Minibinder variants against a bacterial hemolysin

Target, bacterial hemolysin: MQYSSQWENASLTEAINRFAPNAKPVETSKGKVIYSNNKTGVSVVYDKNGNYFRIEDTTRPRGRNYLDINGNDMNNEIVNGKQRGRNRADYQKITHFNNTD

Starting binder: QSILEILQRIIDALEFIVSTLQYKIEDIENADDDIERAERANGGRSSRRTRRLKRALRRARVRGEREKRAAERVLRAVQRAKAREQQ

Co-folded model of the target and the binder:
């Protein structure tokens, strides 16, 4: 199992139920399984090879459109009441979820 | 600085390298998926430029996977070395 020890941990089933309830899985040629919510544009993207997932807001441009486990946009952070860009390493750590199922 | 601390620093660096390679592989896969979606929206049609780009992305993905596996092998070896030092 090849997970980053610094990533978050979460249940894939719980994330699907929360963000893309009743979604039919769509498998890609790259070994991903996508659970889409067409009402919200949010998808849960499961990587079978790494047994991890991400939560993607497909209404935003690709690259920085991943969410935390609560559905919050994590591109920016608030430091002393001021918004600033989150660094890439921190962004990656809080938007990847090792599957606990 | 003890041997165990040095080994742990090496482990941390290797974990960072592995995760960085995973992120790059994800980016490559997403770019390929975007091209596939664009082709489906265009009736499945593929241009010479698009086919060339997909081949380049496939080669980059293969290189990235190979590099990631190599780093993972070294990571496991250093983890074993740390475990032996703790005995």
């Amino acid at each position: 199992m090849q997970y980053s020890s610094q990533w978050e941990n979460a249940s894939l089933t719980e994330a699907i139920n929360r963000f893309a309830p009743n979604a039919k899985p769509v498998e890609t040629s790259k070994g991903k399984v996508i659970y889409s919510n067409n009402k919200t544009g949010v998808s849960v993207v499961y990587d079978k090879n790494g047994n991890y997932f991400r939560i993607e807001d497909t209404t935003r441009p690709r690259g920085r459109n991943y969410l935390d486990i609560n559905g919050n946009d994590m591109n920016n952070e608030i430091v002393n009441g001021k918004q600033r860009g989150r660094n890439r390493a921190d962004y990656q750590k809080i938007t990847h979820f090792n599957n606990t199922d | 600085q003890s041997i165990l601390e040095i080994l742990q620093r090496i482990i941390d660096a290797l974990e960072f390298i592995v995760s960085t390679l995973q992120y790059k592989i994800e980016d490559i896969e997403n770019a390929d998926d975007d091209i596939e979606r664009a082709e489906r929206a265009n009736g499945g049609r593929s241009s010479r430029r698009t086919r060339r780009l997909k081949r380049a992305l496939r080669r980059a993905r293969v290189r990235g996977e190979r590099e990631k596996r190599a780093a993972e092998r070294v990571l496991r070896a250093v983890q074993r070395a740390k475990a032996r030092e703790q005995q």

Every structure and binding effect described here is a computational prediction, not a measurement.

The glutamine 22 to phenylalanine variant is a keeper, predicted to bind the target far better. On the binder's first helix, Gln22 rests against target Trp7 and hydrogen-bonds to Tyr52. Phenylalanine gives up that bond but lies against the target's Tyr3, Trp7 and Tyr52, and this aromatic cluster probably suits a nonpolar ring better than an amide. Elsewhere, binder Asp33 gains contacts with target Thr28 and Lys30, while binder Asp27 loses its salt bridge to target Arg88. This design becomes the parent sequence.

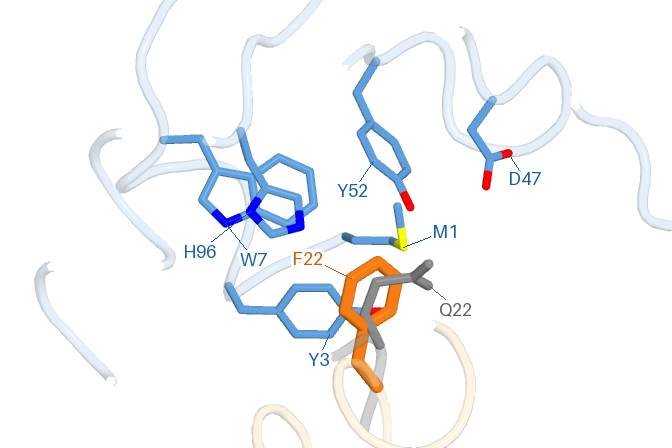
Glutamine 22 (gray) to phenylalanine (orange), with target residues including Tyr3, Trp7 and Tyr52 in blue. These views use one predicted model apiece and draw its polar contacts as dashes; only those that persist from model to model count as bonds in the text.

From what the model says, asparagine 42 to arginine likely has no effect on binding. Neither side chain keeps contact with the target from this first-helix position, so the added charge has no evident partner. Asn42 stays.

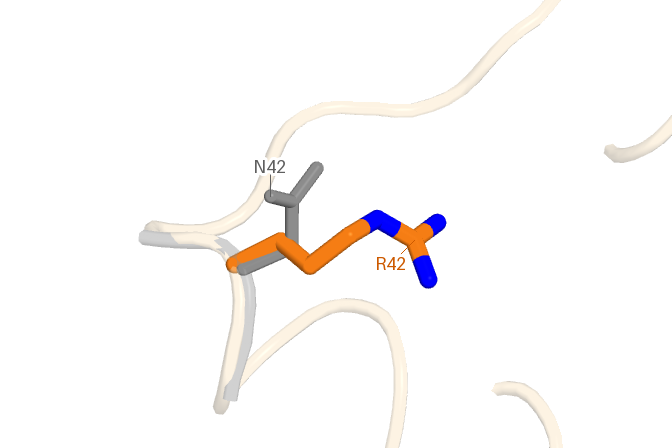
Asparagine 42 to arginine, with no target residue near enough to show.

Versus the parent sequence, glutamate 29 to glutamine is predicted to bind about equally well. Binder Glu29 leans on target Lys30 and forms a salt bridge with Lys32, but also sits near the target's negative Asp47. Glutamine only grazes Lys32, which picks up binder Asn30 and Asp33 as partners. Removing an attraction and a repulsion together may even out, and Glu29 stays.

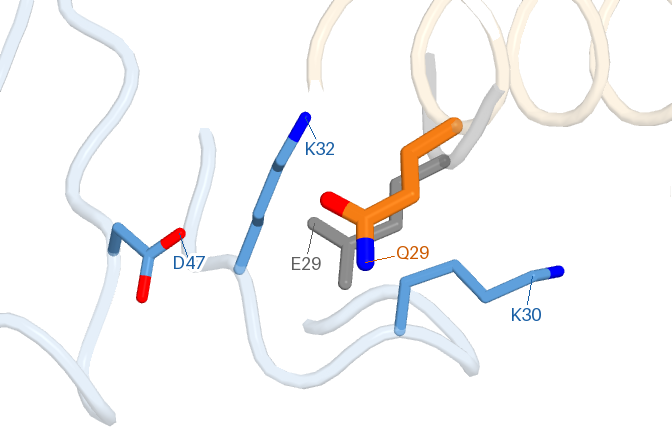
Glutamate 29 to glutamine, beside target Lys30, Lys32 and Asp47.

The next design changes asparagine 30 to tryptophan, and predicted affinity falls. Binder Asn30 hydrogen-bonds to target Tyr66. Tryptophan spreads across the target's Lys32, Val45, Glu56, Arg62 and Tyr66 and hydrogen-bonds to Glu56, but binder Glu29 and Asp32 stop resting on target Lys30. The bulky ring may cover charged groups and unsettle its neighbors at a cost greater than the added contact repays. The substitution is dropped.

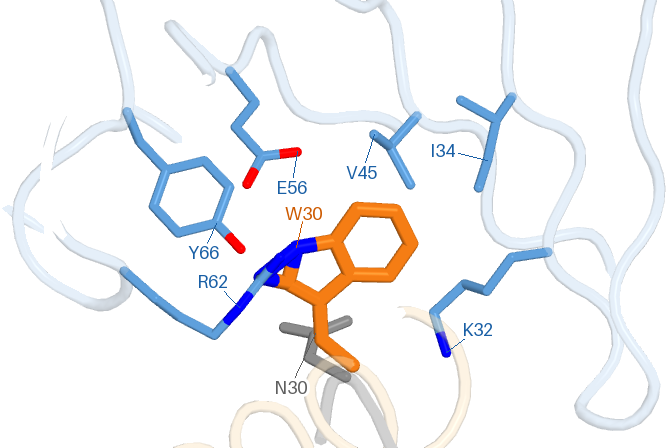
Asparagine 30 to tryptophan, among target Lys32, Val45, Glu56, Arg62 and Tyr66.

The change is aspartate 33 to glycine, and the computed verdict is neutral for binding. The first helix loses a hydrogen bond to target Thr28 and most of its contact with Thr28 and Lys30 at this position. New packing by binder Glu26, Glu29 and Glu36 may compensate. The parent sequence keeps Asp33.

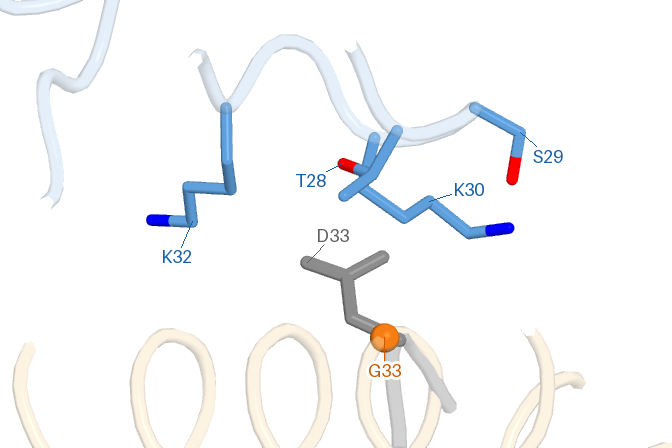
Aspartate 33 to glycine, near target Thr28, Ser29, Lys30 and Lys32.

Flagging lysine 82 to tyrosine: in the model, probably indistinguishable from the parent sequence. The position lies on the second helix, where neither residue has a lasting target contact. Lys82 is retained.

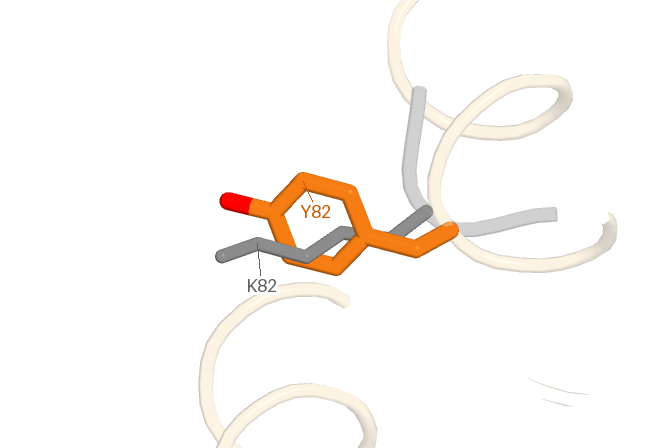
Lysine 82 to tyrosine, with no target residue within drawing range.

The arginine 40 to histidine variant shows no gain and no loss in predicted binding. From the first helix, Arg40 hydrogen-bonds to the backbone of target Glu27. The shorter histidine holds no contact, which suggests that the bond contributes little. Arg40 stays.

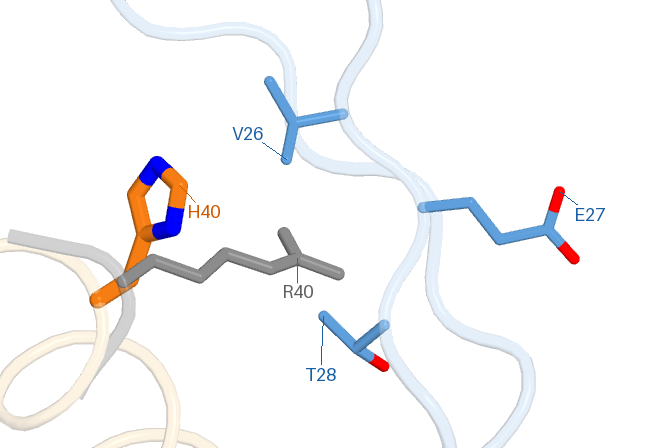
Arginine 40 to histidine, with target Val26, Glu27 and Thr28.

According to the model, arginine 37 to leucine likely enhances binding. Arg37, on the first helix, touches target Ile34 but brings its positive charge close to target Arg62. Leucine rests on target Thr28 instead, and binder Glu36 settles against target Thr28 and Ser29. Relief of charge repulsion is a plausible cause, perhaps helped by the new packing. Leu37 joins Phe22 in the parent sequence.

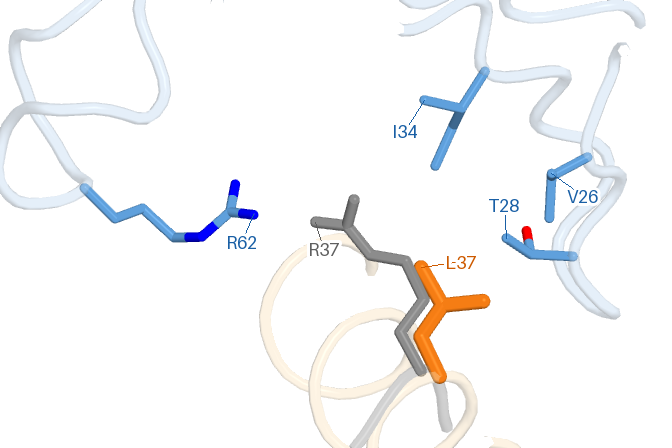
Arginine 37 to leucine, with target Val26, Thr28, Ile34 and Arg62.

Against this new parent sequence, glutamate 26 to tyrosine is expected to bind about as well. Binder Glu26 hydrogen-bonds to target Tyr52 and His96 and forms a salt bridge with Arg54. Tyrosine exchanges that polar network for packing against the target's Lys32, Tyr52 and Arg54, apparently an even trade. Glu26 remains.

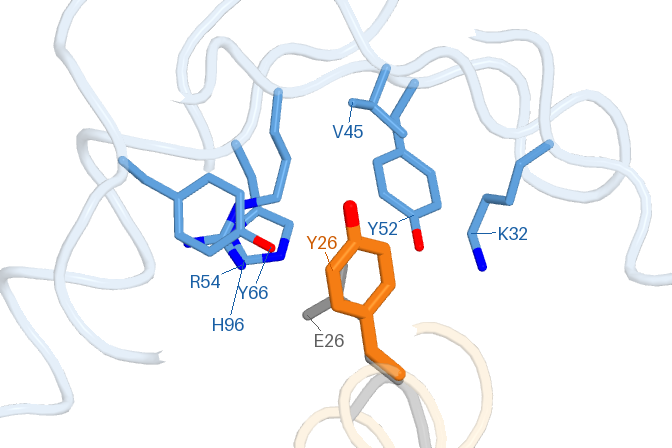
Glutamate 26 to tyrosine, among target Lys32, Tyr52, Arg54 and His96.

The binder is next modified through glutamate 29 to tryptophan, and its modelled affinity holds steady. The ring still lies on target Lys30, while both the salt bridge to target Lys32 and the like-charge pairing with Asp47 disappear. As with glutamine here, the two effects may cancel. The substitution is not carried forward.

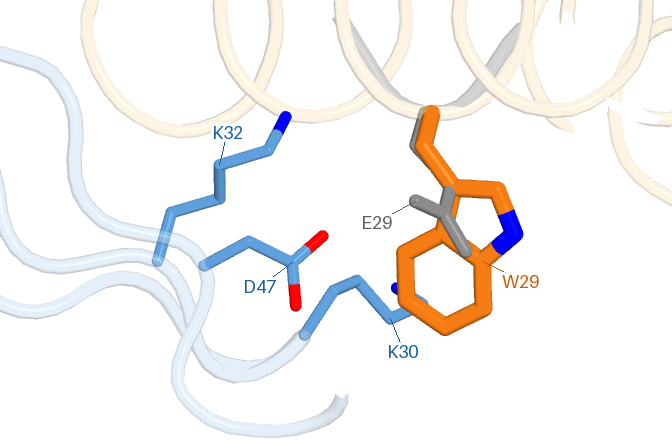
Glutamate 29 to tryptophan, beside target Lys30, Lys32 and Asp47.

For arginine 40 to lysine, the predicted verdict is neutral. Lysine preserves the positive charge but loses the backbone bond to target Glu27 and only brushes Val26. That bond again looks dispensable, and the parent sequence is unchanged.

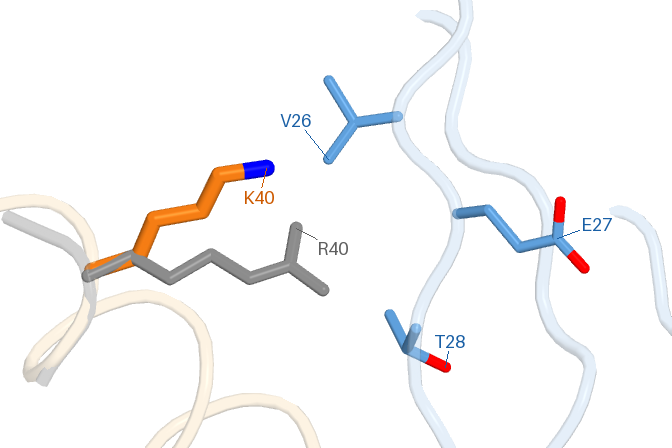
Arginine 40 to lysine, with target Val26, Glu27 and Thr28.

Flagging valine 18 to tyrosine: predicted binding is about level with the parent sequence. On the first helix, Val18 sits against target Tyr3. Tyrosine keeps that contact and also reaches target Met1, but a chain end may be too mobile to offer much grip. Val18 stays.

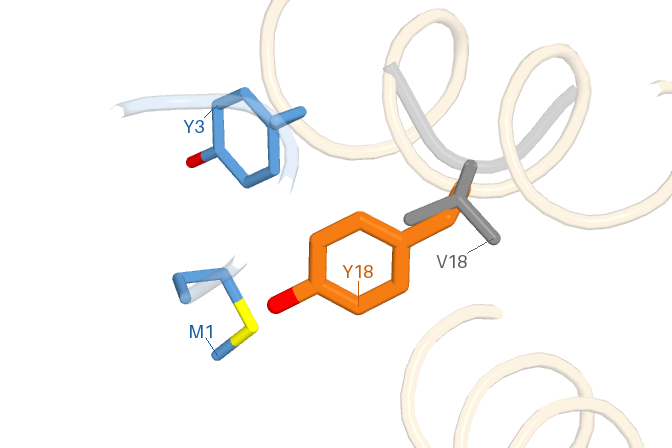
Valine 18 to tyrosine, next to target Met1 and Tyr3.

The arginine 40 to glutamate variant brings neither gain nor loss in computed binding. Glutamate drops the bond to target Glu27 and finds no stable partner. With histidine, lysine and now a reversed charge all tolerated, this position seems to matter little. Arg40 is kept.

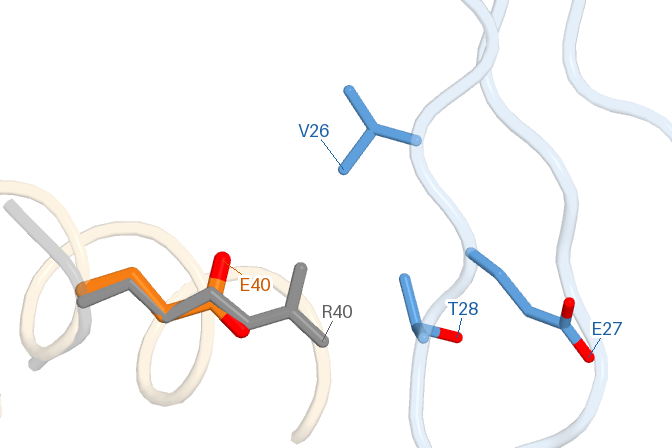
Arginine 40 to glutamate, with target Val26, Glu27 and Thr28.

The model suggests that aspartate 33 to alanine leaves binding much as it is. Alanine still touches target Thr28 but cannot make the side-chain hydrogen bond, while binder Glu26 and Leu37 gain packing on target Tyr52 and Ile34, respectively. Together with the glycine design, this implies that the acid is optional. Asp33 stays.

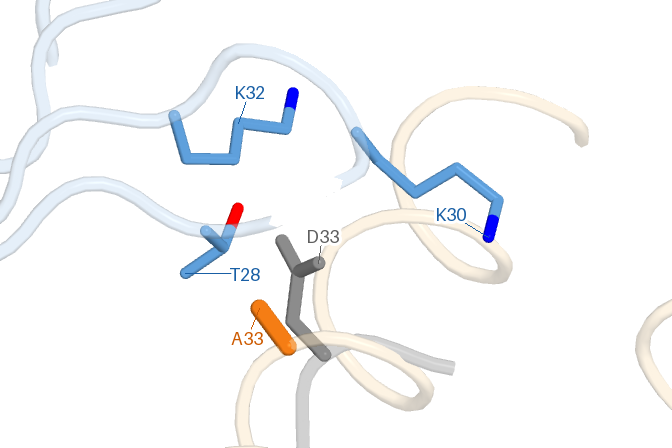
Aspartate 33 to alanine, near target Thr28, Lys30 and Lys32.

Compared with the parent sequence, glutamate 26 to tryptophan is predicted to bind far worse. The hydrogen bonds to target Tyr52 and His96 and the salt bridge to Arg54 vanish. Tryptophan instead presses on the target's Lys32, Val45, Asp47, Tyr52 and Arg54 and hydrogen-bonds to Tyr66. Tyrosine loses the same polar network without penalty, so that loss alone is not the explanation. More likely the larger double ring fits poorly among these charged residues. The design is dropped.

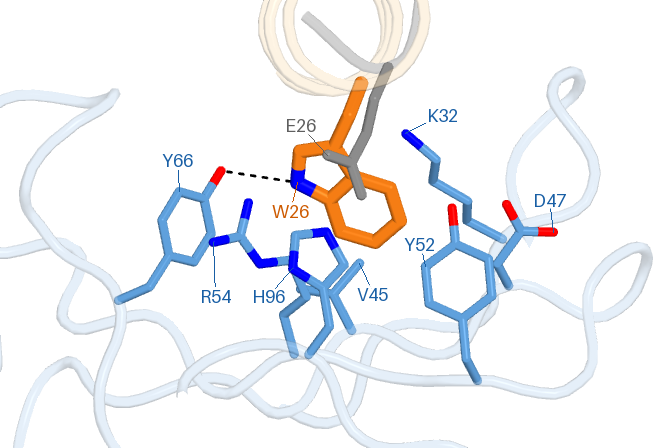
Glutamate 26 to tryptophan, among target Lys32, Asp47, Tyr52, Arg54, Tyr66 and His96.

With the substitution of arginine 58 to glutamate, predicted affinity for the target rises. On the second helix, Arg58 has no lasting target contact, whereas glutamate forms a salt bridge with target Lys30. Binder Asp32 also regains its packing on that loop lysine. An acid probably suits this spot because it turns a nearby like charge into an attraction. Glu58 enters the parent sequence.

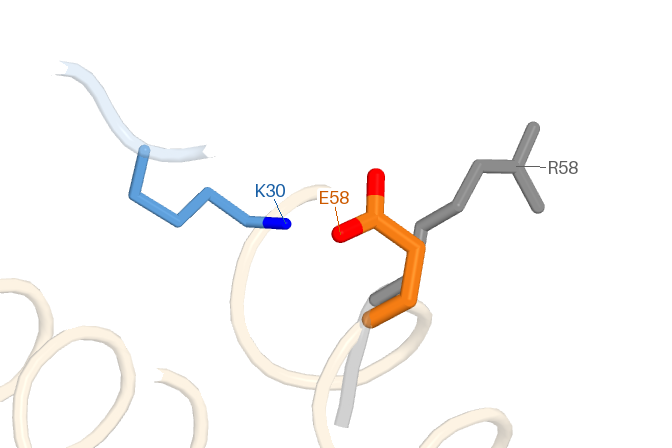
Arginine 58 to glutamate, with target Lys30.

The change is tyrosine 23 to alanine, and the computed verdict is destabilizing for binding. Binder Tyr23 hydrogen-bonds to target Trp7 and nestles against Trp7, Gln92 and His96. Alanine scarcely reaches Gln92, and binder Ser19 loses contact with target Tyr3. The ring's packing and the hydroxyl's bond may both contribute, though this design cannot separate them. Tyr23 stays.

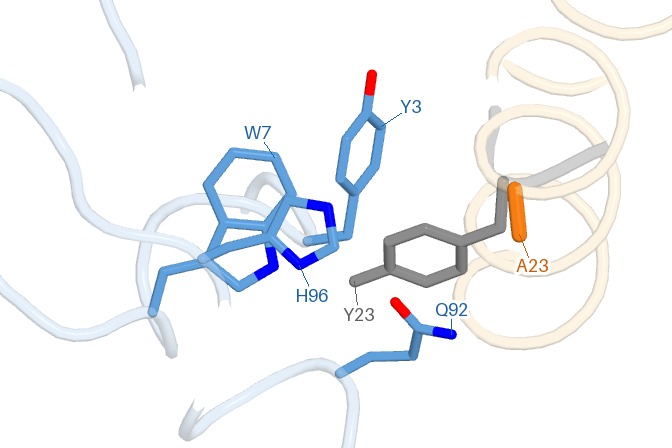
Tyrosine 23 to alanine, with target Tyr3, Trp7, Gln92 and His96.

The best design overall combines glutamine 22 to phenylalanine, arginine 37 to leucine and arginine 58 to glutamate. It is predicted to bind far better than the starting binder, and its interface is modelled with confidence.

Final binder: QSILEILQRIIDALEFIVSTLFYKIEDIENADDDIELAERANGGRSSRRTRRLKRALERARVRGEREKRAAERVLRAVQRAKAREQQ

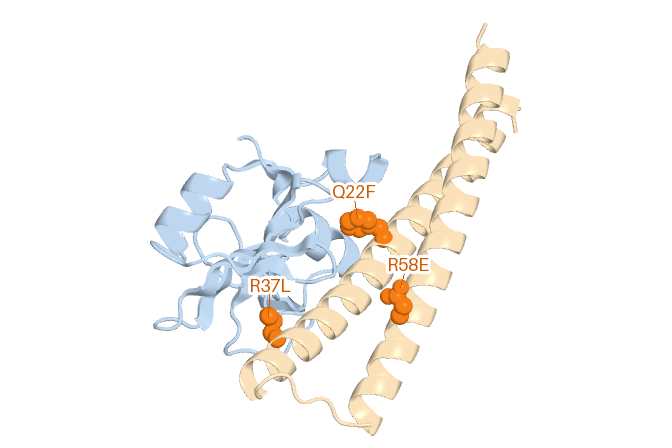
The final complex, with the target in pale blue, the binder in pale orange and side chains that differ from the start as orange spheres.

The predictions favor a binder whose first helix carries most of the interface, anchored by two adjacent aromatic residues. Phe22 meets target Tyr3, Trp7 and Tyr52, and Tyr23 meets target Trp7, Gln92 and His96. Farther along, modest polar side chains fit well: Glu26 against target Tyr52, Arg54 and His96, although tyrosine does about as well, and Asn30 against target Arg62 and Tyr66.

Near the target's positive charges, the predictions prefer uncharged leucine at binder position 37, close to target Arg62, and an acid at second-helix position 58, facing target Lys30. Binder positions 18, 29, 33, 40, 42 and 82 accept the substitutions tried without evident benefit. The choices to avoid are arginine at 37 or 58, trimming Tyr23 to alanine, and tryptophan at 26 or 30, where touching more of the target comes with weaker predicted binding.